Reading a binder interface on a DUF11 domain, one edit at a time

Start with Phe145. It is an aromatic side chain on a target strand, and much of its neighborhood is basic: Lys147, Arg185, His187 and Lys234. A binder here has to cover greasy surface and answer positive charge at once. The target is a DUF11 domain-containing protein, and the sequence shown may be one domain of it.

Target: MALGYRASDADITIIKTALKDNVVVGDIVPYTLKVINNKAQPANIKIKDILPAGFKFVNGSSRVNGKKVMDPKGGRTVTYDKVSLSGNGEMVISYMLVVGSGVTQGEYTNTAMALNSLTGKVVSNIAQATVTVTSDPLFDNALIFGKVFVDKNGNGVQDEGEEGLGGVKLITVRGEIITTDAHGRYHLVDVSGGRWERGGNFVIKLDPRSLPKEYRVSGRNPKVVRVSPGLPSKVDFGVIEVQP

The binder is a minibinder of 67 residues. Its helix 2 lies across Ile28, Leu143, Leu231 and Pro232, while helix 3 covers Phe145, Arg185, His187 and Lys234.

Starting binder: DAYERILSLFKNIEESKDKFEQLSYYQEVFRLFKKAVKNFAKKGMDKEIAQLLDLMSYYHDLLIKNQ

In silico complex, binder last:
């Protein structure tokens, strides 16, 4: 006979859930622990979590029933001390982990249990949640996008009413040439850009010879951009009309 | 539809009061954006790319202005 639900035999039941199931390096993975006291008497417990190898705790992410609490201390193993449950009560503990830069593809399991605060005895089931880390080149590369726009007030920022300029050439550090569309938009995919924690530098230049003769670049050119596979980089170039 | 999915995630970001939850949604936005742009580029769907670029630019600028 299979024990249909082992959680019902313990003093404390823990249900651990990962709110993403397929992830890549640099992803933030939310986890929840539903903690249920199966006994009529109150419980004073510790919640011990064994984090997946290479996953890092996101500072400031701990919540109990939606309210921010102090993060647990520890490395791979973290502990929520002084957890109290009323008789037949329950709570939800949540936190977030980030998939560290050295994590290889595979399955990664996050484990939790409850300990009696006084005796140290395990008083719950062993709760687990598993995510799959994939190695997908699409998700490992950065992307740059942005506009070339007419900067009427010279502030380097596209203000309302400042239109895009089409047909402008941009030159990358890799020697690529990109041409803006009729509204000044451009994008560059497959940018190799450092590690998810630090990013990397990428150089992009507006070719001034591609501008109509009544325009010149306003502001920095070339631009050095921090790029990262985890976040987009928006890089805009302002141009100003050469006065009559 | 990648445009509608990305828009829905941006709405979730606007409604969220937890900055780590917002970042988790934004990571999903960026993943979908990269995938969609590459797929549309392979198919020569320049109008669809332009729509995604406008959507991303709007929300990128909105998030900067609200800091």
């Amino acid at each position: 006979m299979a024990l249909g639900y082992r959680a019902s035999d313990a003093d404390i039941t823990i249900i651990k859930t990962a709110l993403k199931d397929n992830v890549v390096v640099g992803d933030i993975v939310p986890y929840t622990l539903k903690v249920i006291n199966n006994k009529a008497q109150p419980a004073n417990i510790k919640i011990k979590d064994i984090l997946p190898a290479g996953f890092k705790f996101v500072n400031g992410s701990s919540r109990v029933n939606g309210k921010k609490v102090m993060d647990p201390k520890g490395g791979r193993t973290v502990t929520y001390d002084k957890v109290s449950l009323s008789g037949n009560g329950e709570m939800v503990i949540s936190y977030m982990l980030v998939v560290g830069s050295g994590v290889t593809q595979g399955e990664y399991t996050n484990t939790a249990m409850a300990l009696n605060s006084l005796t140290g005895k395990v008083v719950s089931n062993i709760a687990q949640a598993t995510v799959t880390v994939t190695s997908d080149p699409l998700f490992d590369n950065a992307l740059i996008f942005g506009k070339v726009f007419v900067d009427k007030n010279g502030n380097g920022v596209q203000d309302e009413g400042e239109e895009g300029l089409g047909g402008v050439k941009l030159i990358t550090v890799r020697g690529e040439i990109i041409t803006t569309d009729a509204h000044g938009r451009y994008h560059l995919v497959d940018v190799s850009g450092g590690r998810w924690e630090r990013g990397g530098n990428f150089v992009i230049k507006l070719d001034p010879r591609s501008l109509p003769k009544e325009y010149r670049v306003s502001g920095r050119n070339p631009k050095v951009v921090r790029v990262s596979p985890g976040l987009p980089s928006k890089v805009d170039f302002g141009v100003i009309e050469v006065q009559p | 539809d990648a445009y509608e999915r990305i828009l829905s995630l941006f709405k979730n970001i606007e409604e969220s009061k937890d900055k780590f939850e917002q970042l988790s949604y934004y990571q999903e936005v960026f993943r979908l954006f990269k995938k969609a742009v590459k797929n549309f580029a392979k198919k020569g769907m320049d109008k669809e790319i332009a729509q995604l670029l406008d959507l991303m630019s709007y929300y990128h600028d909105l998030l900067i202005k609200n800091q």

Every structure here is a model, and every verdict on binding comes from a predicted interface score, not an experiment. Each mutant is compared with the template, meaning the best design so far. Try to guess each outcome before reading on.

The first mutant carries the edit R31Y. Arg31 of the binder sits in the middle of helix 2, where it forms a salt bridge with the target's Asp27 and rests against Phe139. My guess, following the prediction, is that R31Y weakens binding, so the template stays as it is. Tyr31 touches Leu138 and Phe139 but no longer pairs with Asp27. The likely reason is charge: tyrosine is neutral and cannot replace the salt bridge.

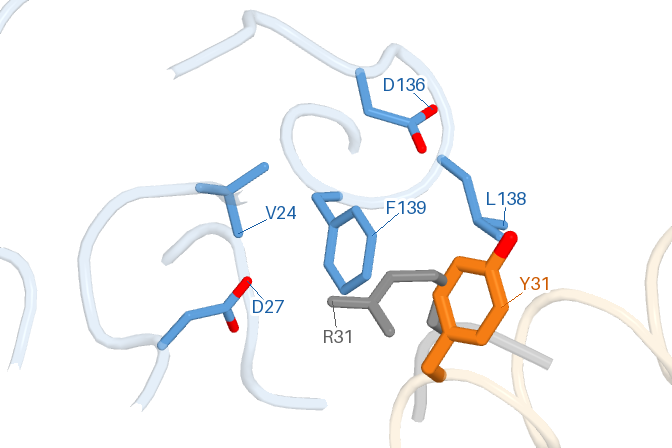
R31Y in close-up, with the old side chain gray, the new one orange and target residues including Asp27, Leu138 and Phe139 blue. Throughout, dashed lines are the polar contacts of just the one model drawn; some don't hold up in repeat predictions, and the text doesn't count them.

The next edit is Y26F, also in helix 2. Tyr26 lies against the target's Leu231 and Pro232. Y26F — predicted call: worse. The template is kept. Phe26 has no lasting contact with the target in the model, although the edit removes only a hydroxyl group. That suggests the polar group helps tyrosine here, but the contacts do not show how.

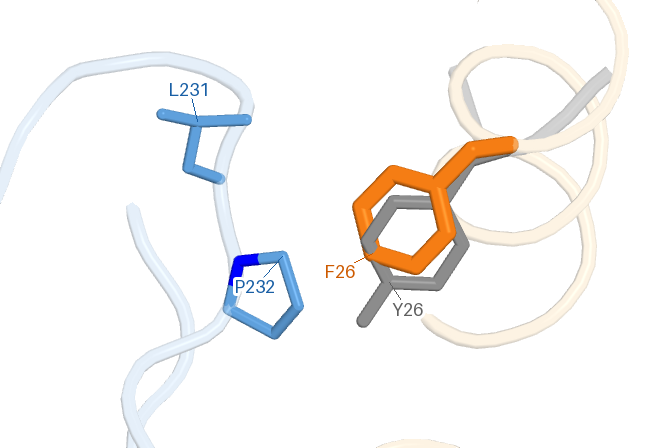
Y26F in close-up beside the target's Leu231 and Pro232.

Now move to helix 3 for D61Y. Asp61 packs against the target's Lys234 and forms a salt bridge with it. As for D61Y, the binder is predicted to end up binding far worse, and the template does not change. The model cannot place Tyr61 with any confidence. A plausible reason is the loss of the negative charge that faces the lysine.

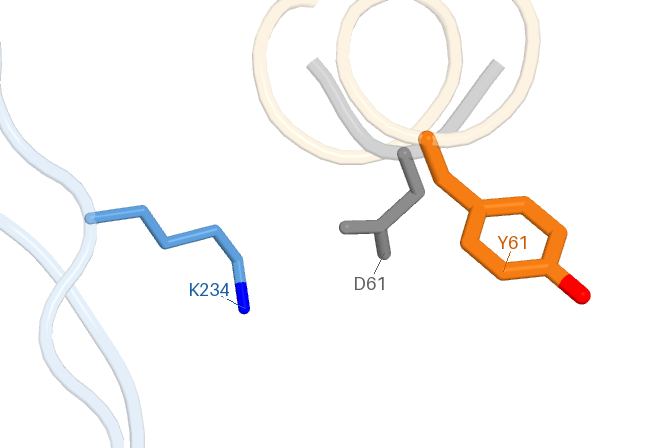
D61Y in close-up beside the target's Lys234.

The next mutant has F20N, near the start of helix 2. Phe20 spreads over the target's Val58, Gly60, Ser61 and Met96. My guess, again from the prediction, is that F20N strengthens binding, and this mutant becomes the new template. Asn20 keeps only the contact with Met96. Elsewhere, Gln27 gains a hydrogen bond to the backbone of Gly230, while Leu23, Phe33 and Ile49 each lose a contact. Perhaps a smaller, polar side chain suits this partly polar edge better, but the contact changes alone do not explain the gain.

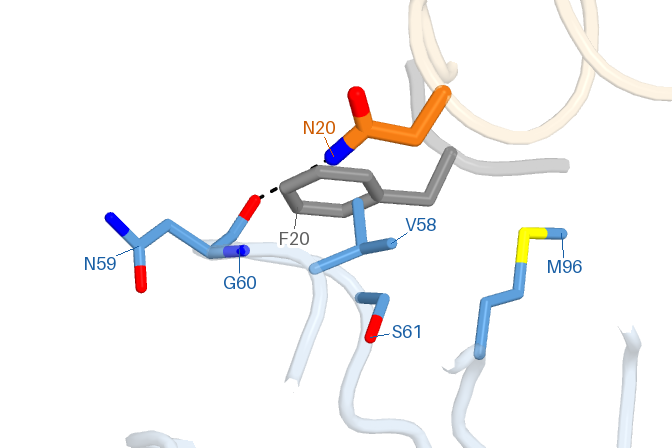
F20N in close-up, with target residues including Val58, Gly60, Ser61 and Met96.

On this new template, the edit is H60Y in helix 3. His60 touches the target's Phe145, Pro232 and Lys234. H60Y — predicted call: worse. The F20N template stays. Tyr60 still reaches Phe145 and Lys234, and it swaps Pro232 for Ser233. In helix 2, Tyr26 loses Pro232 and Gln27 loses its bond to Gly230, while Ser24 gains hydrogen bonds. Tyrosine is bulkier than histidine, which may disturb the fit, but the local contacts do not settle the matter.

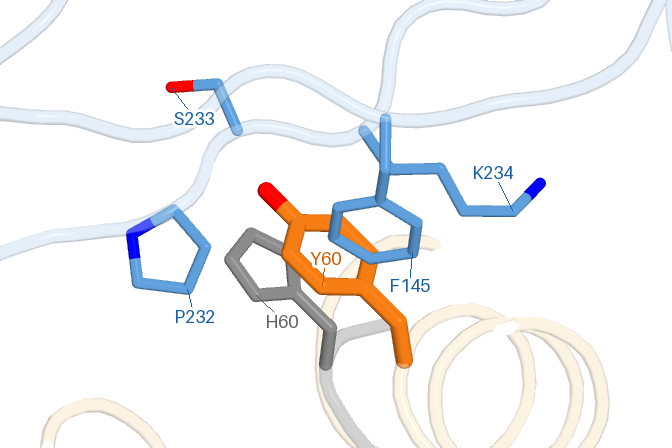
H60Y in close-up on the F20N template, with the target's Phe145, Pro232, Ser233 and Lys234.

The next edit, F33W, exchanges one aromatic for a larger one in helix 2. Phe33 packs on the target's Leu143. As for F33W, the binder is predicted to end up binding about as well as before, so the template is unchanged. Trp33 keeps Leu143 and adds His187. Both side chains are aromatic and hydrophobic, which probably explains why the swap is tolerated. The extra contact brings no predicted benefit.

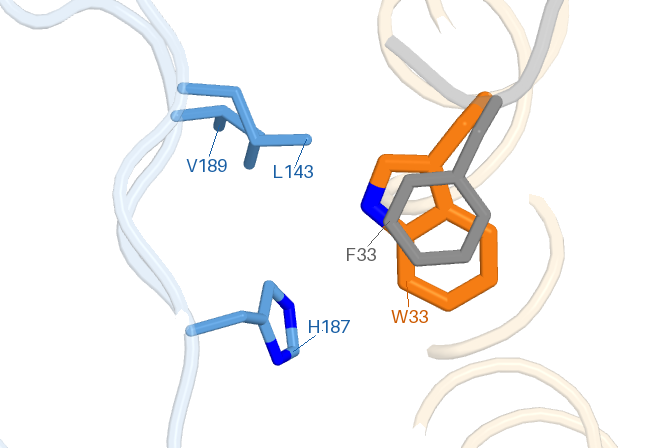
F33W in close-up near the target's Leu143, His187 and Val189.

K35R is a conservative edit on paper, since it keeps the positive charge. Lys35, in helix 2, only grazes the target's Leu138. My guess, in line with the prediction, is that K35R weakens binding, and the template stays. Arg35 grazes Leu138 just as lightly. The differences lie elsewhere: Gln27 loses its bond to Gly230 and His60 loses Pro232, while Leu23, Lys38 and Ile49 gain contacts. Nothing at position 35 itself accounts for the drop.

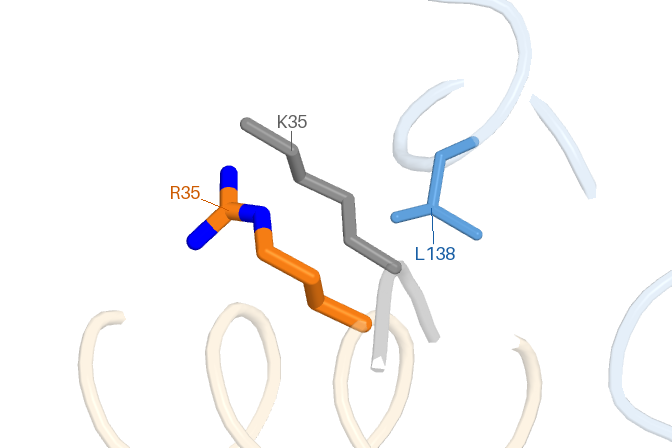
K35R in close-up beside the target's Leu138.

Back to position 31, this time with R31E. In the current template, Arg31 forms its salt bridge with the target's Asp27. R31E — predicted call: far worse. The template is kept. Glu31 has no position the model is sure of. The simple inference is electrostatic: a negative side chain replaces a positive one beside an aspartate, so attraction gives way to repulsion.

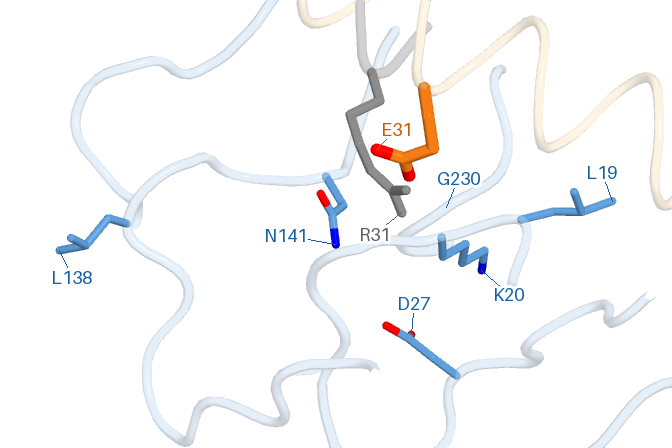
R31E in close-up, with target residues including Asp27, Lys20 and Leu138.

The same position takes a hydrophobic side chain in R31I. The contact at stake is again the salt bridge to the target's Asp27. As for R31I, the binder is predicted to end up binding far worse, and the template stays. Ile31 does lie against Phe139, but Gln27 loses its contact with Ile28. A greasy side chain can touch Phe139, yet it has no charge to offer Asp27, and that is the likely cost.

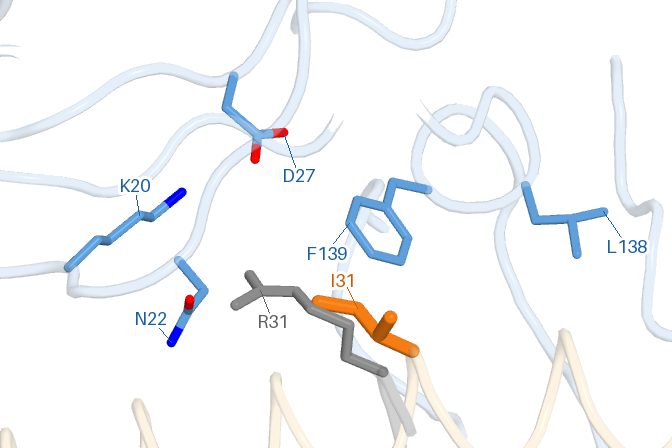
R31I in close-up, with target residues including Asp27, Leu138 and Phe139.

D18N lies in the loop before helix 2. Asp18 forms a salt bridge with the target's Arg63. My guess, as the prediction has it, is that D18N leaves binding unchanged, and the template carries on as before. Asn18 makes only slight contact with Arg63, while Ser24 gains a hydrogen bond to the backbone of Ile28. Asparagine is neutral, so the charge pair is gone. Its loss costs little in the prediction, which suggests that this salt bridge contributes little.

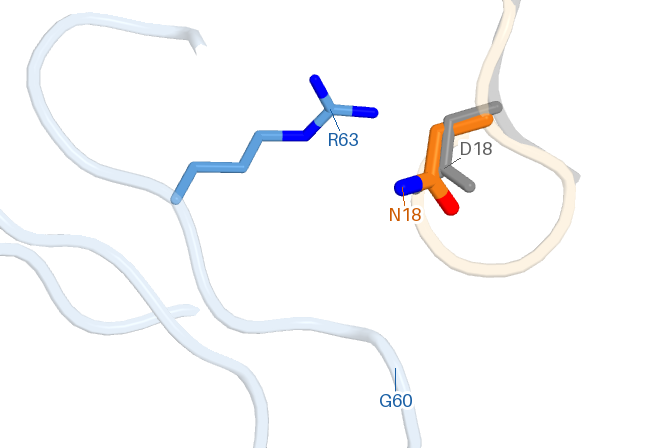
D18N in close-up beside the target's Gly60 and Arg63.

In helix 3, the edit is A50L. Ala50 is a small residue resting on the target's Arg185. A50L — predicted call: far worse. The template does not change. Leu50 touches both Asp181 and Arg185, and its own backbone forms a hydrogen bond to Arg185. So the mutant gains contacts and still falls well behind. The likely reason is size: leucine may be too bulky for the space here.

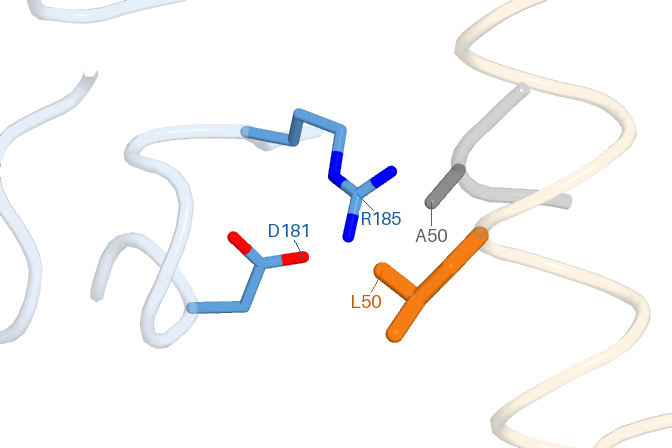
A50L in close-up beside the target's Asp181 and Arg185.

R31A cuts the side chain at position 31 back to a methyl group. Arg31 still holds its salt bridge with the target's Asp27 in the template. As for R31A, the binder is predicted to end up binding worse, so the template stays. Ala31 has no stable contact with the target. Glu28 and the backbone of Ser24 pick up Lys20, but Gln27 loses Ile28 and its bond to Gly230. Alanine has neither the charge nor the reach to meet Asp27, which fits the result.

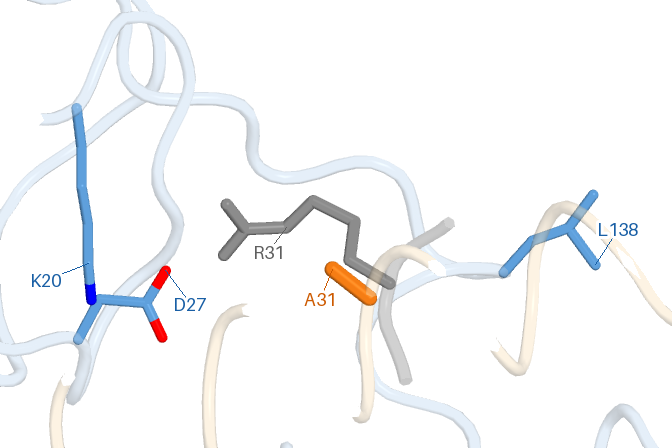
R31A in close-up, with the target's Lys20, Asp27 and Leu138.

S57V is a modest change in size in helix 3. Ser57 comes just within reach of the target's Phe145 and Lys234. My guess, taken from the prediction, is that S57V weakens binding, and by a large margin. The template is kept. The model gives Val57 no dependable placement. Valine is hydrophobic where serine is polar, which may suit the neighborhood of a lysine poorly, but the contacts offer no firm explanation.

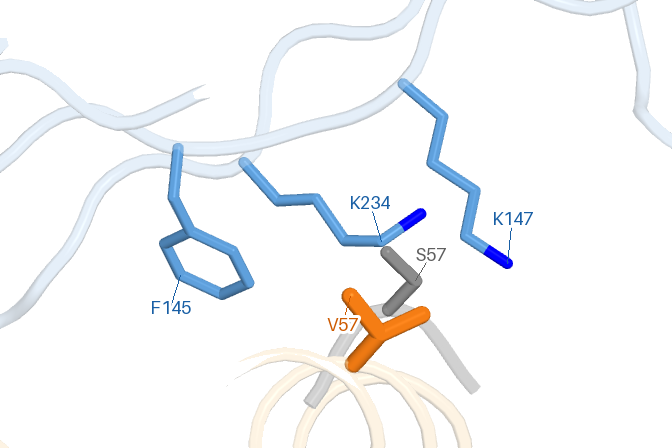
S57V in close-up near the target's Phe145, Lys147 and Lys234.

Position 50 returns with A50G. Ala50 packs on the target's Arg185. A50G — predicted call: better. This mutant, which carries both F20N and A50G, is the new template. Gly50 hardly meets Arg185. In helix 2, Leu23 and Ser24 gain contacts with Ile28, and Val37 gains Val189. Together with A50L, this points to size: the smaller the residue at this position, the better the prediction.

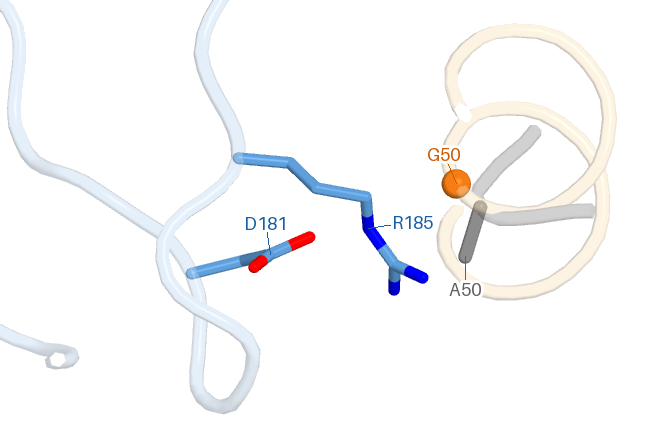
A50G in close-up beside the target's Asp181 and Arg185.

H60Y is now tried again, on the template that contains Gly50. His60 touches Phe145, Pro232 and Lys234 of the target, as before. As for H60Y, the binder is predicted to end up binding worse, and the template stays. Tyr60 keeps Phe145 and Lys234 but loses Pro232. Tyr26 also loses Pro232, and Phe33 loses His187. The edit fails on both templates, so histidine looks like the better fit, perhaps because it is smaller.

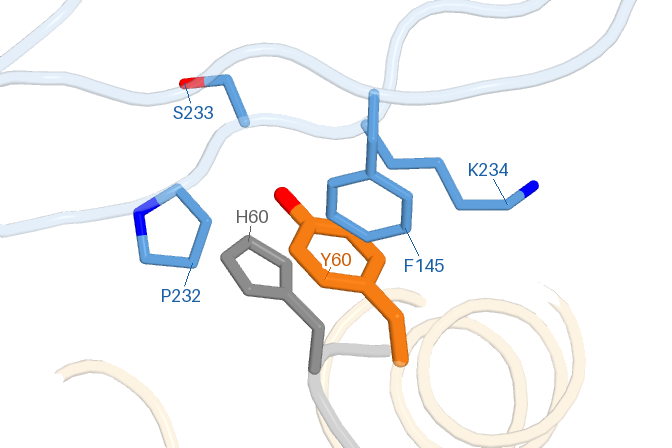
H60Y in close-up on the template with F20N and A50G, with the target's Phe145, Pro232, Ser233 and Lys234.

The last mutant is F30M, in helix 2. Phe30 covers the target's Leu143, Gly230, Leu231 and Pro232. My guess, by the same prediction, is that F30M weakens binding, again by a large margin. The template is not replaced. Met30 touches the same four residues, but Asn20 loses Met96, Gln27 loses its bond to Gly230 and Phe33 loses His187. Methionine is hydrophobic but not aromatic, so the ring itself may matter here.

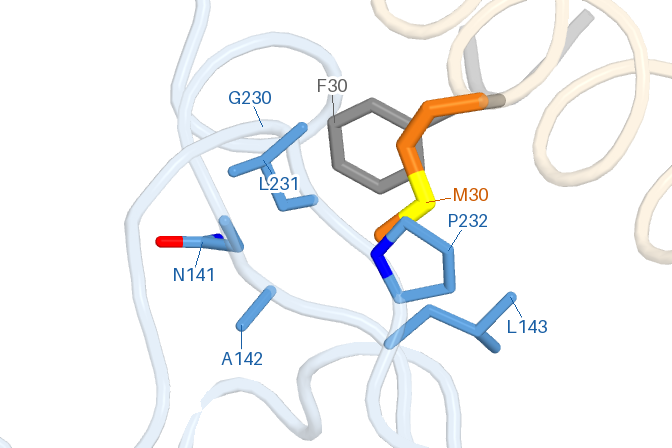
F30M in close-up, with target residues including Leu143, Gly230, Leu231 and Pro232.

The best design overall is therefore the starting binder with F20N and A50G, and it is predicted to bind far better than the start.

Final binder: DAYERILSLFKNIEESKDKNEQLSYYQEVFRLFKKAVKNFAKKGMDKEIGQLLDLMSYYHDLLIKNQ

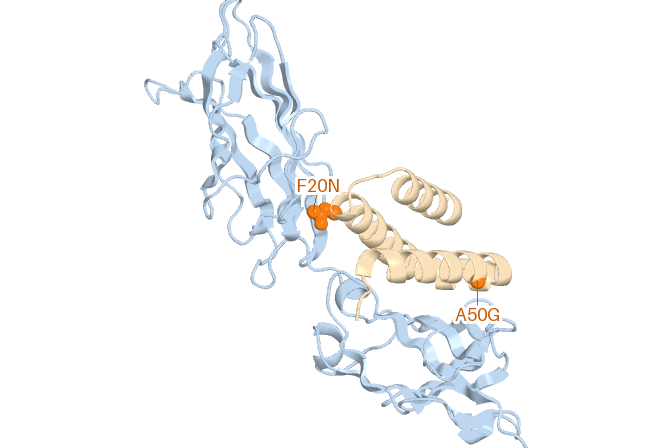
The whole final complex, with the target pale blue, the binder pale orange and the side chains that differ from the start shown as orange spheres.

What does this target want from a binder? The predictions favor a positive side chain at position 31, facing Asp27. Tyrosine, glutamate, isoleucine and alanine all do worse there, so avoid neutral and, above all, negative replacements. They favor an aspartate at 61, facing Lys234, though only tyrosine is tested against it. Not every salt bridge counts equally, since the one from Asp18 to Arg63 can go at little predicted cost.

Over Leu143, Leu231 and Pro232, the predictions favor aromatic side chains: phenylalanine at 30, tyrosine with its hydroxyl at 26, and either phenylalanine or tryptophan at 33. Near Arg185, position 50 should stay very small, with glycine ahead of alanine and leucine far behind. At position 20, asparagine beats phenylalanine, though one edit cannot separate the effect of size from that of polarity. Histidine at 60, serine at 57 and lysine at 35 are best left alone, for reasons the contacts do not make clear. And be wary of counting contacts: A50L gains some and is predicted to fail, while F20N loses several and is predicted to help.